# Designing a minibinder for a Pseudomonas DUF6714 protein

The target is a DUF6714 family protein from an unclassified Pseudomonas.

Target sequence: MNWLEESKSLFATPRPDHFTNYQHCEECFEQDQTLLNSTIDDIGMEELGNPGWDPMCFVEPEGLIYYFPALVRLCLESSEEWSYIGQFLFHISYDGPQNRHVLTFSEAQRDFVVRFLDYLLETRAELISLYGEDDQLFAAIRIWSGQA

Starting binder: GFEEVIREVLRMLGVEDEEFARELEPLLLEMLRSGAHLTKKMWKIVEKYGSKEQQSIFPDVAIFVRKAID

Predicted starting complex, target first:
């Protein structure tokens, strides 16, 4: 299974004109500009890799759907040198079952998330443990499988 | 009110250091009064004074503050 290709198919949507509530304040505008100046294929840890300044914390649900394949790619590329998995897990698990994305994704997209989380558990367990993210992964699995 | 939000942020982070609190409280008050996100400044304070554990929960704190502003 090519996870990145499947994610691009399941999450294919028109590019939004704006990704954030960009008129709210300077930070919302700046994060919107970062996402407007990026692409799914090119966005990387230079834009997303600071957990204190991640555009995905500012994005409207439509924008997270649009960029979701990039998040999948970064999780797959994660290593001991750098990892996006913890930030990814945060975006999809904060607020538990009331997470904006849990509430917004289609059934097919939710099924993808559960399958992808199981894949990360099966293939990245040592990396996840190195970063201390085991509990967060299990919580995300419970939330998205409806067992939270 | 604003005092309750500030108290909860300090509780979430586990802030016990007086200098950490003195740096963070005025910024939180500014954010609440102005309605603007000042996430970069908040992160710089947490980076300077916070342990790795405190830094790891920053996204949860930032979301909580954002909800209080909105």
């Amino acid at each position: 299974m090519n996870w990145l290709e499947e994610s691009k198919s399941l999450f294919a949507t028109p590019r939004p004109d704006h990704f954030t509530n960009y008129q709210h304040c300077e930070e919302c505008f700046e994060q919107d500009q970062t996402l407007l100046n990026s692409t799914i294929d090119d966005i990387g840890m230079e834009e997303l890799g600071n957990p204190g300044w991640d555009p995905m914390c500012f994005v409207e649900p439509e924008g997270l759907i649009y960029y979701f394949p990039a998040l999948v790619r970064l999780c797959l590329e994660s290593s001991e040198e750098w990892s996006y998995i913890g930030q990814f897990l945060f975006h999809i698990s904060y607020d538990g079952p009331q997470n904006r994305h849990v509430l917004t994704f289609s059934e097919a997209q939710r099924d993808f998330v559960v399958r992808f989380l199981d894949y990360l558990l099966e293939t990245r367990a040592e990396l996840i443990s190195l970063y201390g993210e085991d509990d967060q992964l299990f919580a995300a699995i419970r939330i998205w499988s409806g067992q939270a | 009110g604003f005092e309750e939000v500030i108290r909860e942020v300090l509780r979430m982070l586990g802030v016990e250091d007086e200098e950490f609190a003195r740096e963070l409280e005025p910024l939180l008050l500014e954010m609440l009064r102005s309605g603007a996100h000042l996430t970069k400044k908040m992160w710089k304070i947490v980076e300077k004074y916070g342990s790795k554990e405190q830094q790891s929960i920053f996204p949860d704190v930032a979301i909580f503050v954002r909800k209080a502003i909105d």

All structures and mutation effects here are computed predictions, not measurements.

## 1. H37K + W43A

Briefly, what does H37K + W43A do to binding?

Result: It greatly impairs predicted binding. Originally, the binder's loop residue His37 rests against target His24, Cys25 and Glu27, while its Trp43, in helix 3, covers target Gly52. Without these rings the candidate cannot be placed reliably, and either loss could be responsible. We keep the starting design.

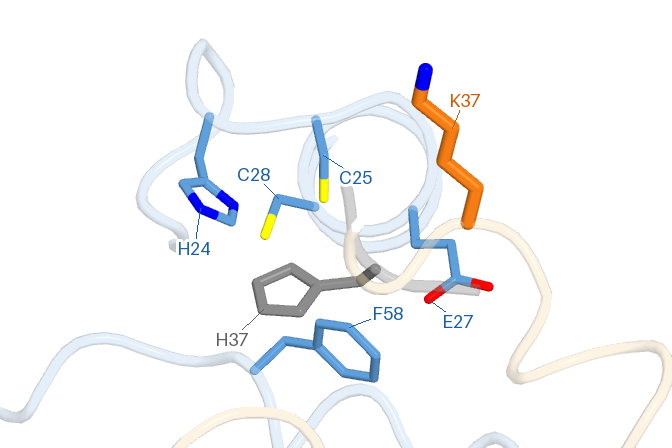
H37K near target His24, Cys25 and Glu27, with the old side chain gray, the new one orange and the target blue. Here and below, any dashes link polar atoms that lie close in one sampled model; the text goes by what most predictions agree on, which may be fewer bonds.

## 2. K40M + D60R

Is K40M + D60R an improvement?

Result: No, it is a predicted step backward. In binder helix 3, neutral Met40 still touches target Trp53 but forfeits lysine's salt bridge to target Glu30. In helix 4, Arg60 only grazes target Phe90, where aspartate packed. Either change may matter.

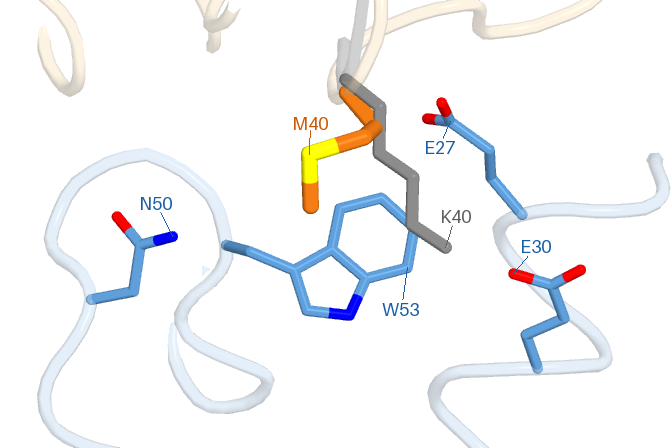
K40M beside target Glu27, Glu30 and Trp53.

## 3. L38Y + T39V

True or false: L38Y + T39V favors binding.

Result: False; modelled binding weakens. Binder loop position 38 hardly reaches target Glu27 with either residue. In helix 3, Val39 loses threonine's side-chain hydrogen bond to that glutamate but adds contact with target Phe58. This trade does not clearly explain the decline.

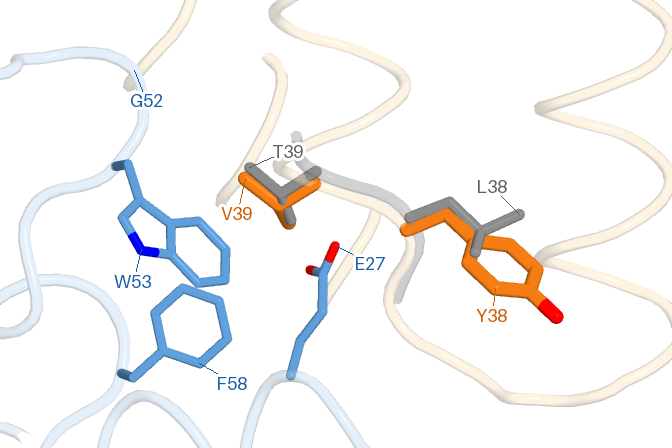
L38Y + T39V near target Glu27, Trp53 and Phe58.

## 4. H37Y

How does H37Y affect binding?

Result: It improves predicted binding. Binder Tyr37 keeps histidine's packing against target His24 and Cys25 and exchanges Glu27 for Cys28. The larger ring probably covers this cysteine-rich patch better. This candidate becomes the best design so far.

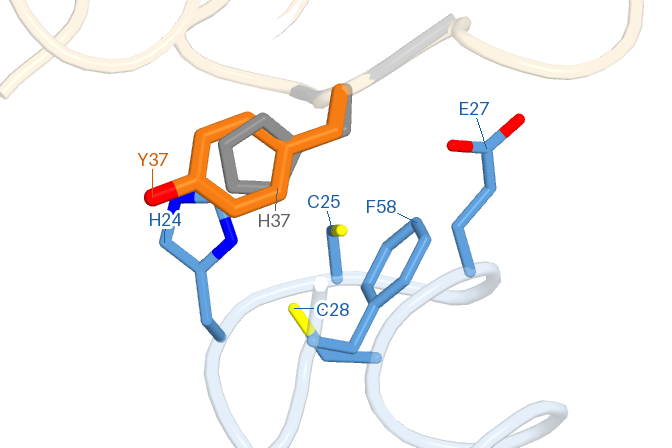
H37Y among target His24, Cys25, Glu27 and Cys28.

## 5. W43Y + P59V

Does W43Y + P59V improve on the best design so far?

Result: No, the prediction is far worse. Binder Trp43 now packs against and hydrogen-bonds to target Asn50, whereas tyrosine keeps only the contact with target Gly52. In helix 4, Val59 touches target Phe90 as proline did. The contacts implicate the lost indole, though neither mutation is tested alone.

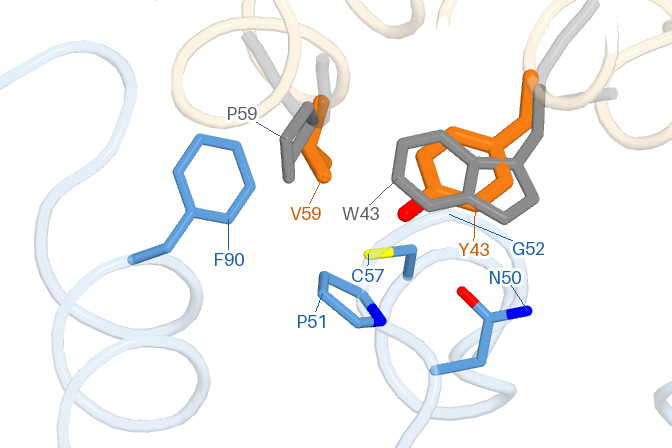
W43Y + P59V near target Asn50, Gly52 and Phe90.

## 6. A36L + K67R

True or false: A36L + K67R strengthens binding.

Result: False; binding is expected to weaken. In the binder's loop, Leu36 loses alanine's faint contact with target His24 and Cys25. In helix 4, Arg67 preserves the salt bridge to target Asp95, but neighboring binder Arg66 loses its hydrogen bond to target Cys57. The cost may therefore be indirect.

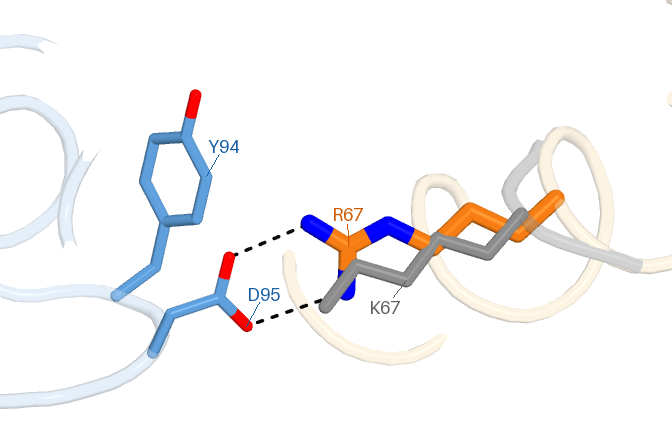
K67R beside target Tyr94 and Asp95.

## 7. Y37S

What happens to binding with Y37S?

Result: Predicted binding falls sharply. Binder Ser37 hydrogen-bonds to target Glu27 but abandons His24, Cys25 and Cys28. Binder Trp43 and Arg66 also lose their hydrogen bonds. A small polar group apparently cannot replace the ring, which may steady the wider interface.

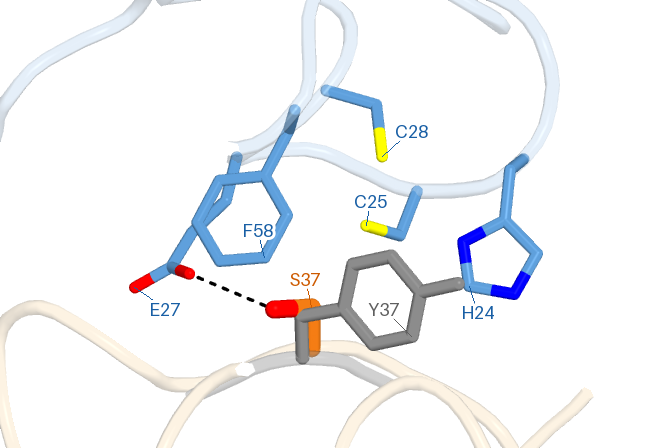
Y37S near target His24, Cys25, Glu27 and Cys28.

## 8. K40R + P59W

Is K40R + P59W better than the best design so far?

Result: Yes, it is a predicted improvement. Binder Arg40 repeats lysine's contacts. Where binder Pro59 touched only target Phe90, tryptophan also reaches Gly52, Cys57 and Phe58, and hydrogen-bonds to the target's Pro51 backbone. Its broad ring and NH donor plausibly drive the gain, although arginine may contribute. Both mutations carry forward.

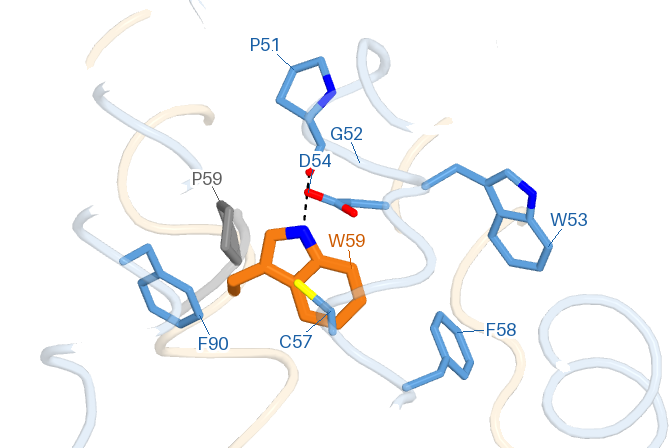
P59W among target Pro51, Gly52, Cys57, Phe58 and Phe90.

## 9. S56K

True or false: S56K helps binding.

Result: False; computed binding is about the same. Ser56, in binder helix 4, has no lasting target contact, and lysine merely brushes target Tyr131 and Gly132. The position seems peripheral, and serine stays for now.

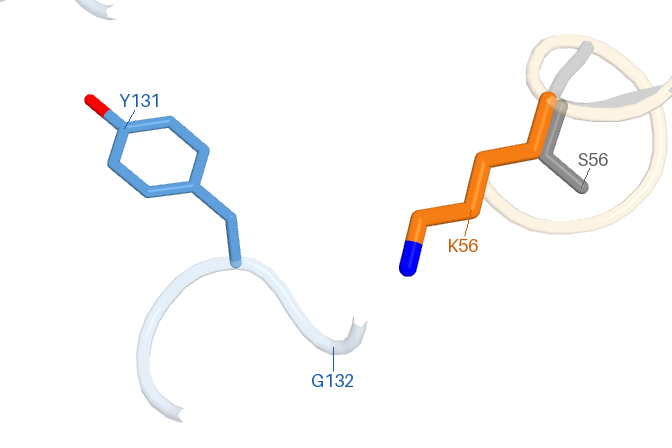
S56K near target Tyr131 and Gly132.

## 10. T39F + S56K

In brief, how does T39F + S56K affect binding?

Result: Modelled binding improves, and both mutations carry forward. Since S56K alone made little difference, T39F is the likely cause. Binder Phe39 keeps the backbone hydrogen bond to target Glu27 but loses threonine's side-chain bond and its packing against target Phe58, which hardly explains a gain. The benefit may lie elsewhere: binder Tyr37 now meets target Glu27, and binder Ile63 meets target Tyr94.

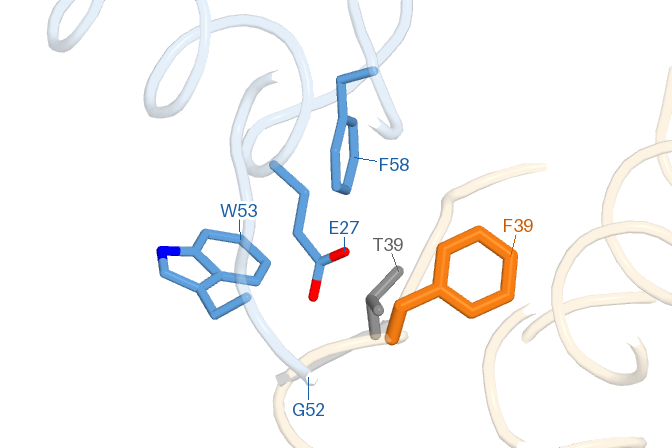
T39F near target Glu27, Trp53 and Phe58.

## 11. G35N

Is G35N an improvement on the best design so far?

Result: No, it is a large predicted setback. Binder Gly35 makes a backbone hydrogen bond to target His24, and with asparagine no dependable binding arrangement emerges. The loop may need glycine's small size or backbone freedom.

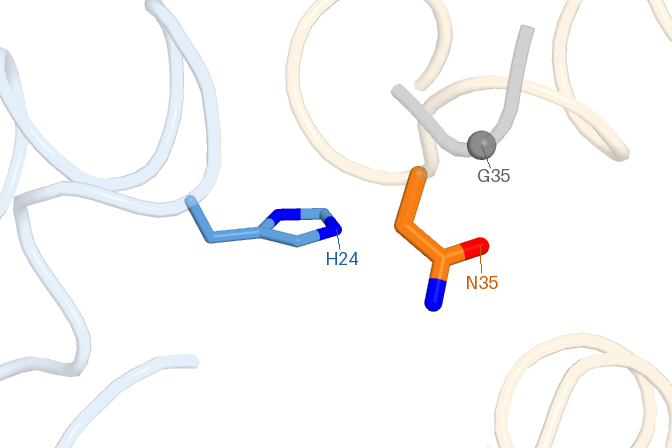
G35N laid onto the earlier design's pose, beside target His24.

## 12. L38F + K67Y

True or false: L38F + K67Y favors binding.

Result: False; predicted binding declines. Binder Phe38, like leucine, only skims target Glu27. Binder Tyr67 replaces the salt bridge to target Asp95 with a hydrogen bond and packing. That carboxylate probably prefers a positive partner, though L38F could share the blame.

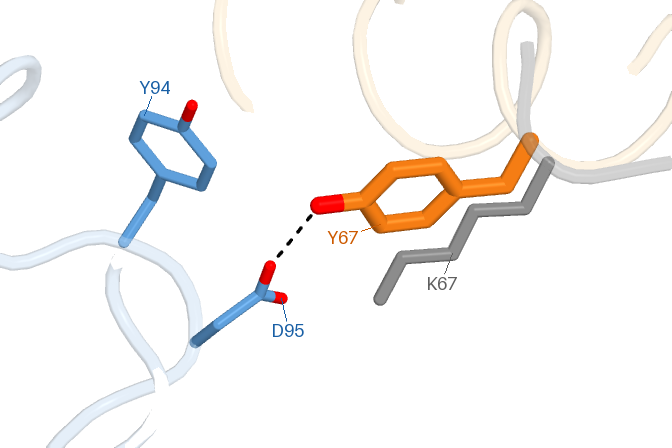
K67Y beside target Tyr94 and Asp95.

## 13. F39T + W59L

What does F39T + W59L do to binding?

Result: It impairs computed binding. Binder Thr39 regains its side-chain hydrogen bond to target Glu27 but undoes an apparently useful mutation. Binder Leu59 retains target Phe90 while losing Pro51, Cys57 and Phe58, consistent with a smaller side chain that has no donor. Both changes may cost something.

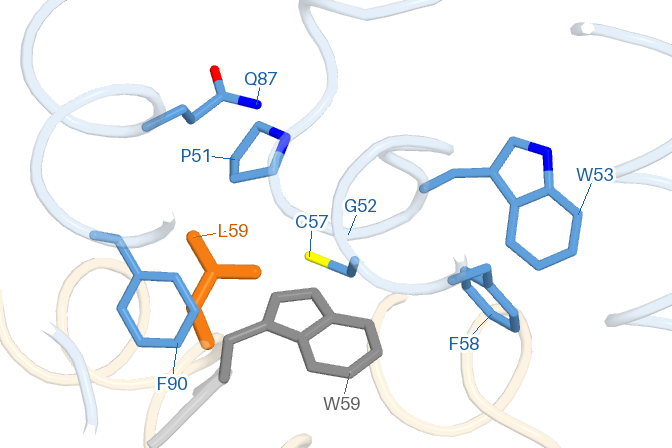
W59L near target Pro51, Cys57, Phe58 and Phe90.

## 14. Y37N + F39Y

Does Y37N + F39Y outdo the best design so far?

Result: No, it is predicted to be far worse. Binder Asn37 loses tyrosine's packing against target His24 and Cys28. Binder Tyr39 keeps its backbone bond and adds contact with target Phe58. Given Y37S, the missing ring is the likelier cause.

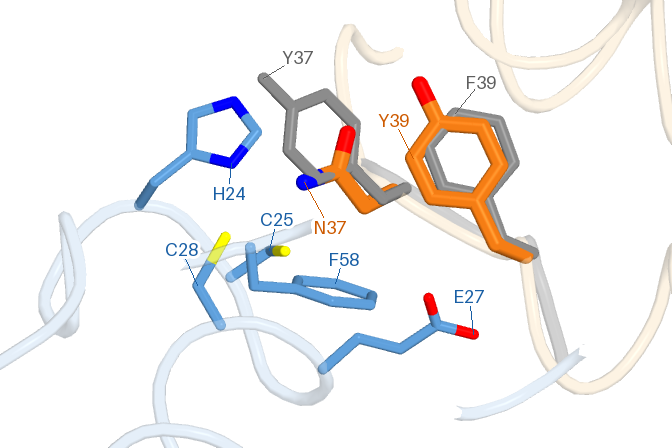
Y37N + F39Y near target His24, Glu27, Cys28 and Phe58.

## 15. R66Q

True or false: R66Q strengthens binding.

Result: False; modelled binding is much weaker. From binder helix 4, Arg66 hydrogen-bonds to the backbone of target Cys57, whereas glutamine finds no stable partner. Glutamine can also donate hydrogen bonds, so arginine's reach or charge probably matters.

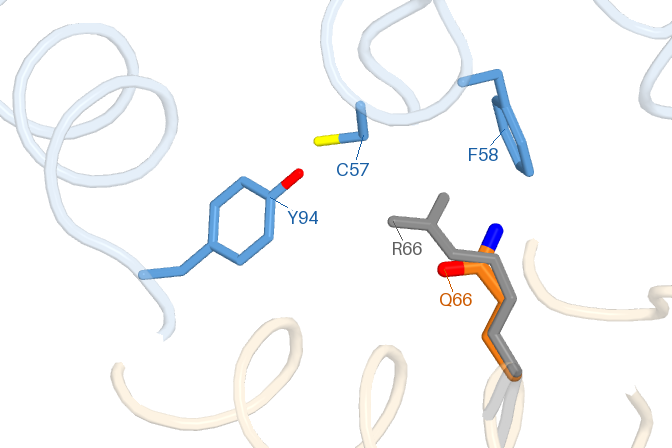
R66Q near target Cys57, Phe58 and Tyr94.

## 16. Y37R + W43M

How does binding respond to Y37R + W43M?

Result: It is predicted to suffer badly. Binder Tyr37 covered the patch around target Cys25, and binder Trp43 lay against target Pro51 and Gly52. With flexible chains replacing both rings, the binder's placement becomes uncertain. As in candidate 1, at least one ring seems important.

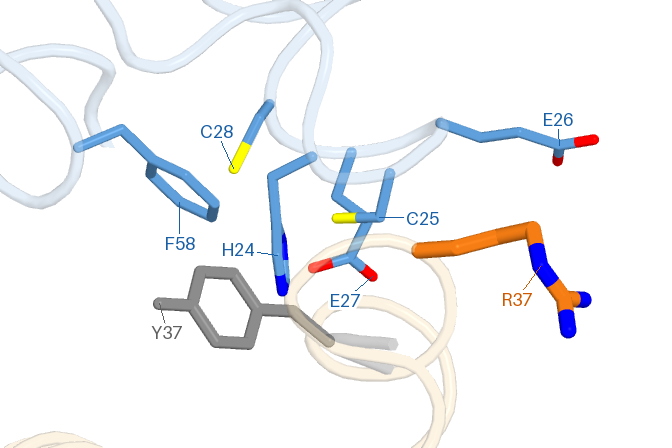
Y37R laid onto the earlier design's pose, near target His24, Cys25, Glu27 and Cys28.

## 17. R40A + K67Y

Is R40A + K67Y an improvement?

Result: No, predicted binding drops steeply. Binder Ala40 keeps its contacts with target Glu27 and Trp53 but loses the salt bridge to Glu30. Binder Tyr67 again gives up the bridge to target Asp95. The drop exceeds candidate 12's, suggesting that the charge at binder position 40 matters too.

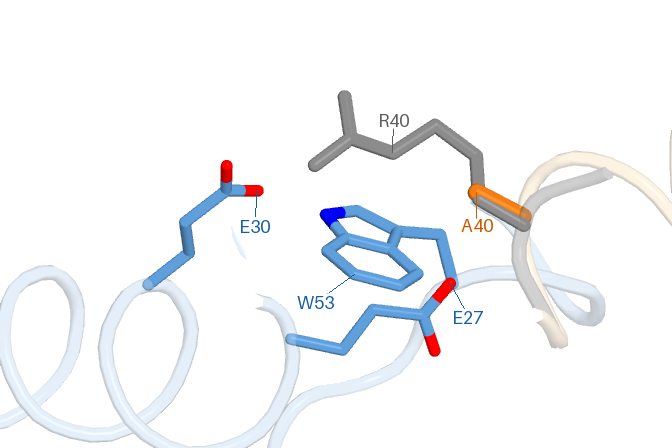
R40A beside target Glu27, Glu30 and Trp53.

## What the target wants

Candidate 10 is the best overall. It carries H37Y + T39F + K40R + S56K + P59W and has a confidently modelled interface, with predicted binding far better than the starting design's.

Final binder: GFEEVIREVLRMLGVEDEEFARELEPLLLEMLRSGAYLFRKMWKIVEKYGSKEQQKIFWDVAIFVRKAID

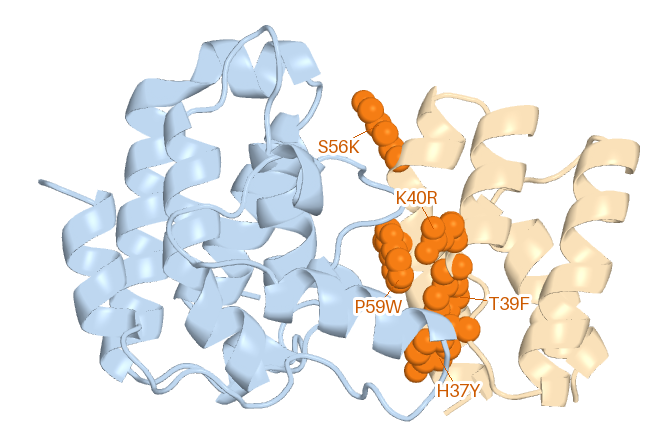
The final complex, with the target pale blue, the binder pale orange and the changed side chains as orange spheres.

In the binder's loop, the predictions favor Gly35 beside target His24 and a ring at position 37, preferably tyrosine, over target Cys25 and Cys28. In helix 3, they favor Phe39, for unclear reasons, a positive residue at 40 facing target Glu30, and Trp43 against target Pro51 and Gly52. In helix 4, they favor Trp59 spanning target Pro51 and Phe90, Arg66 reaching the target's Cys57 backbone, and Lys67 paired with target Asp95. The preferences at binder positions 40, 43, 59 and 67 rest on paired mutations and are less certain.

The predictions argue against replacing the loop glycine, shortening binder Arg66, neutralizing the salt bridges, or trading the interface rings for small or flexible side chains, even when a new hydrogen bond is on offer.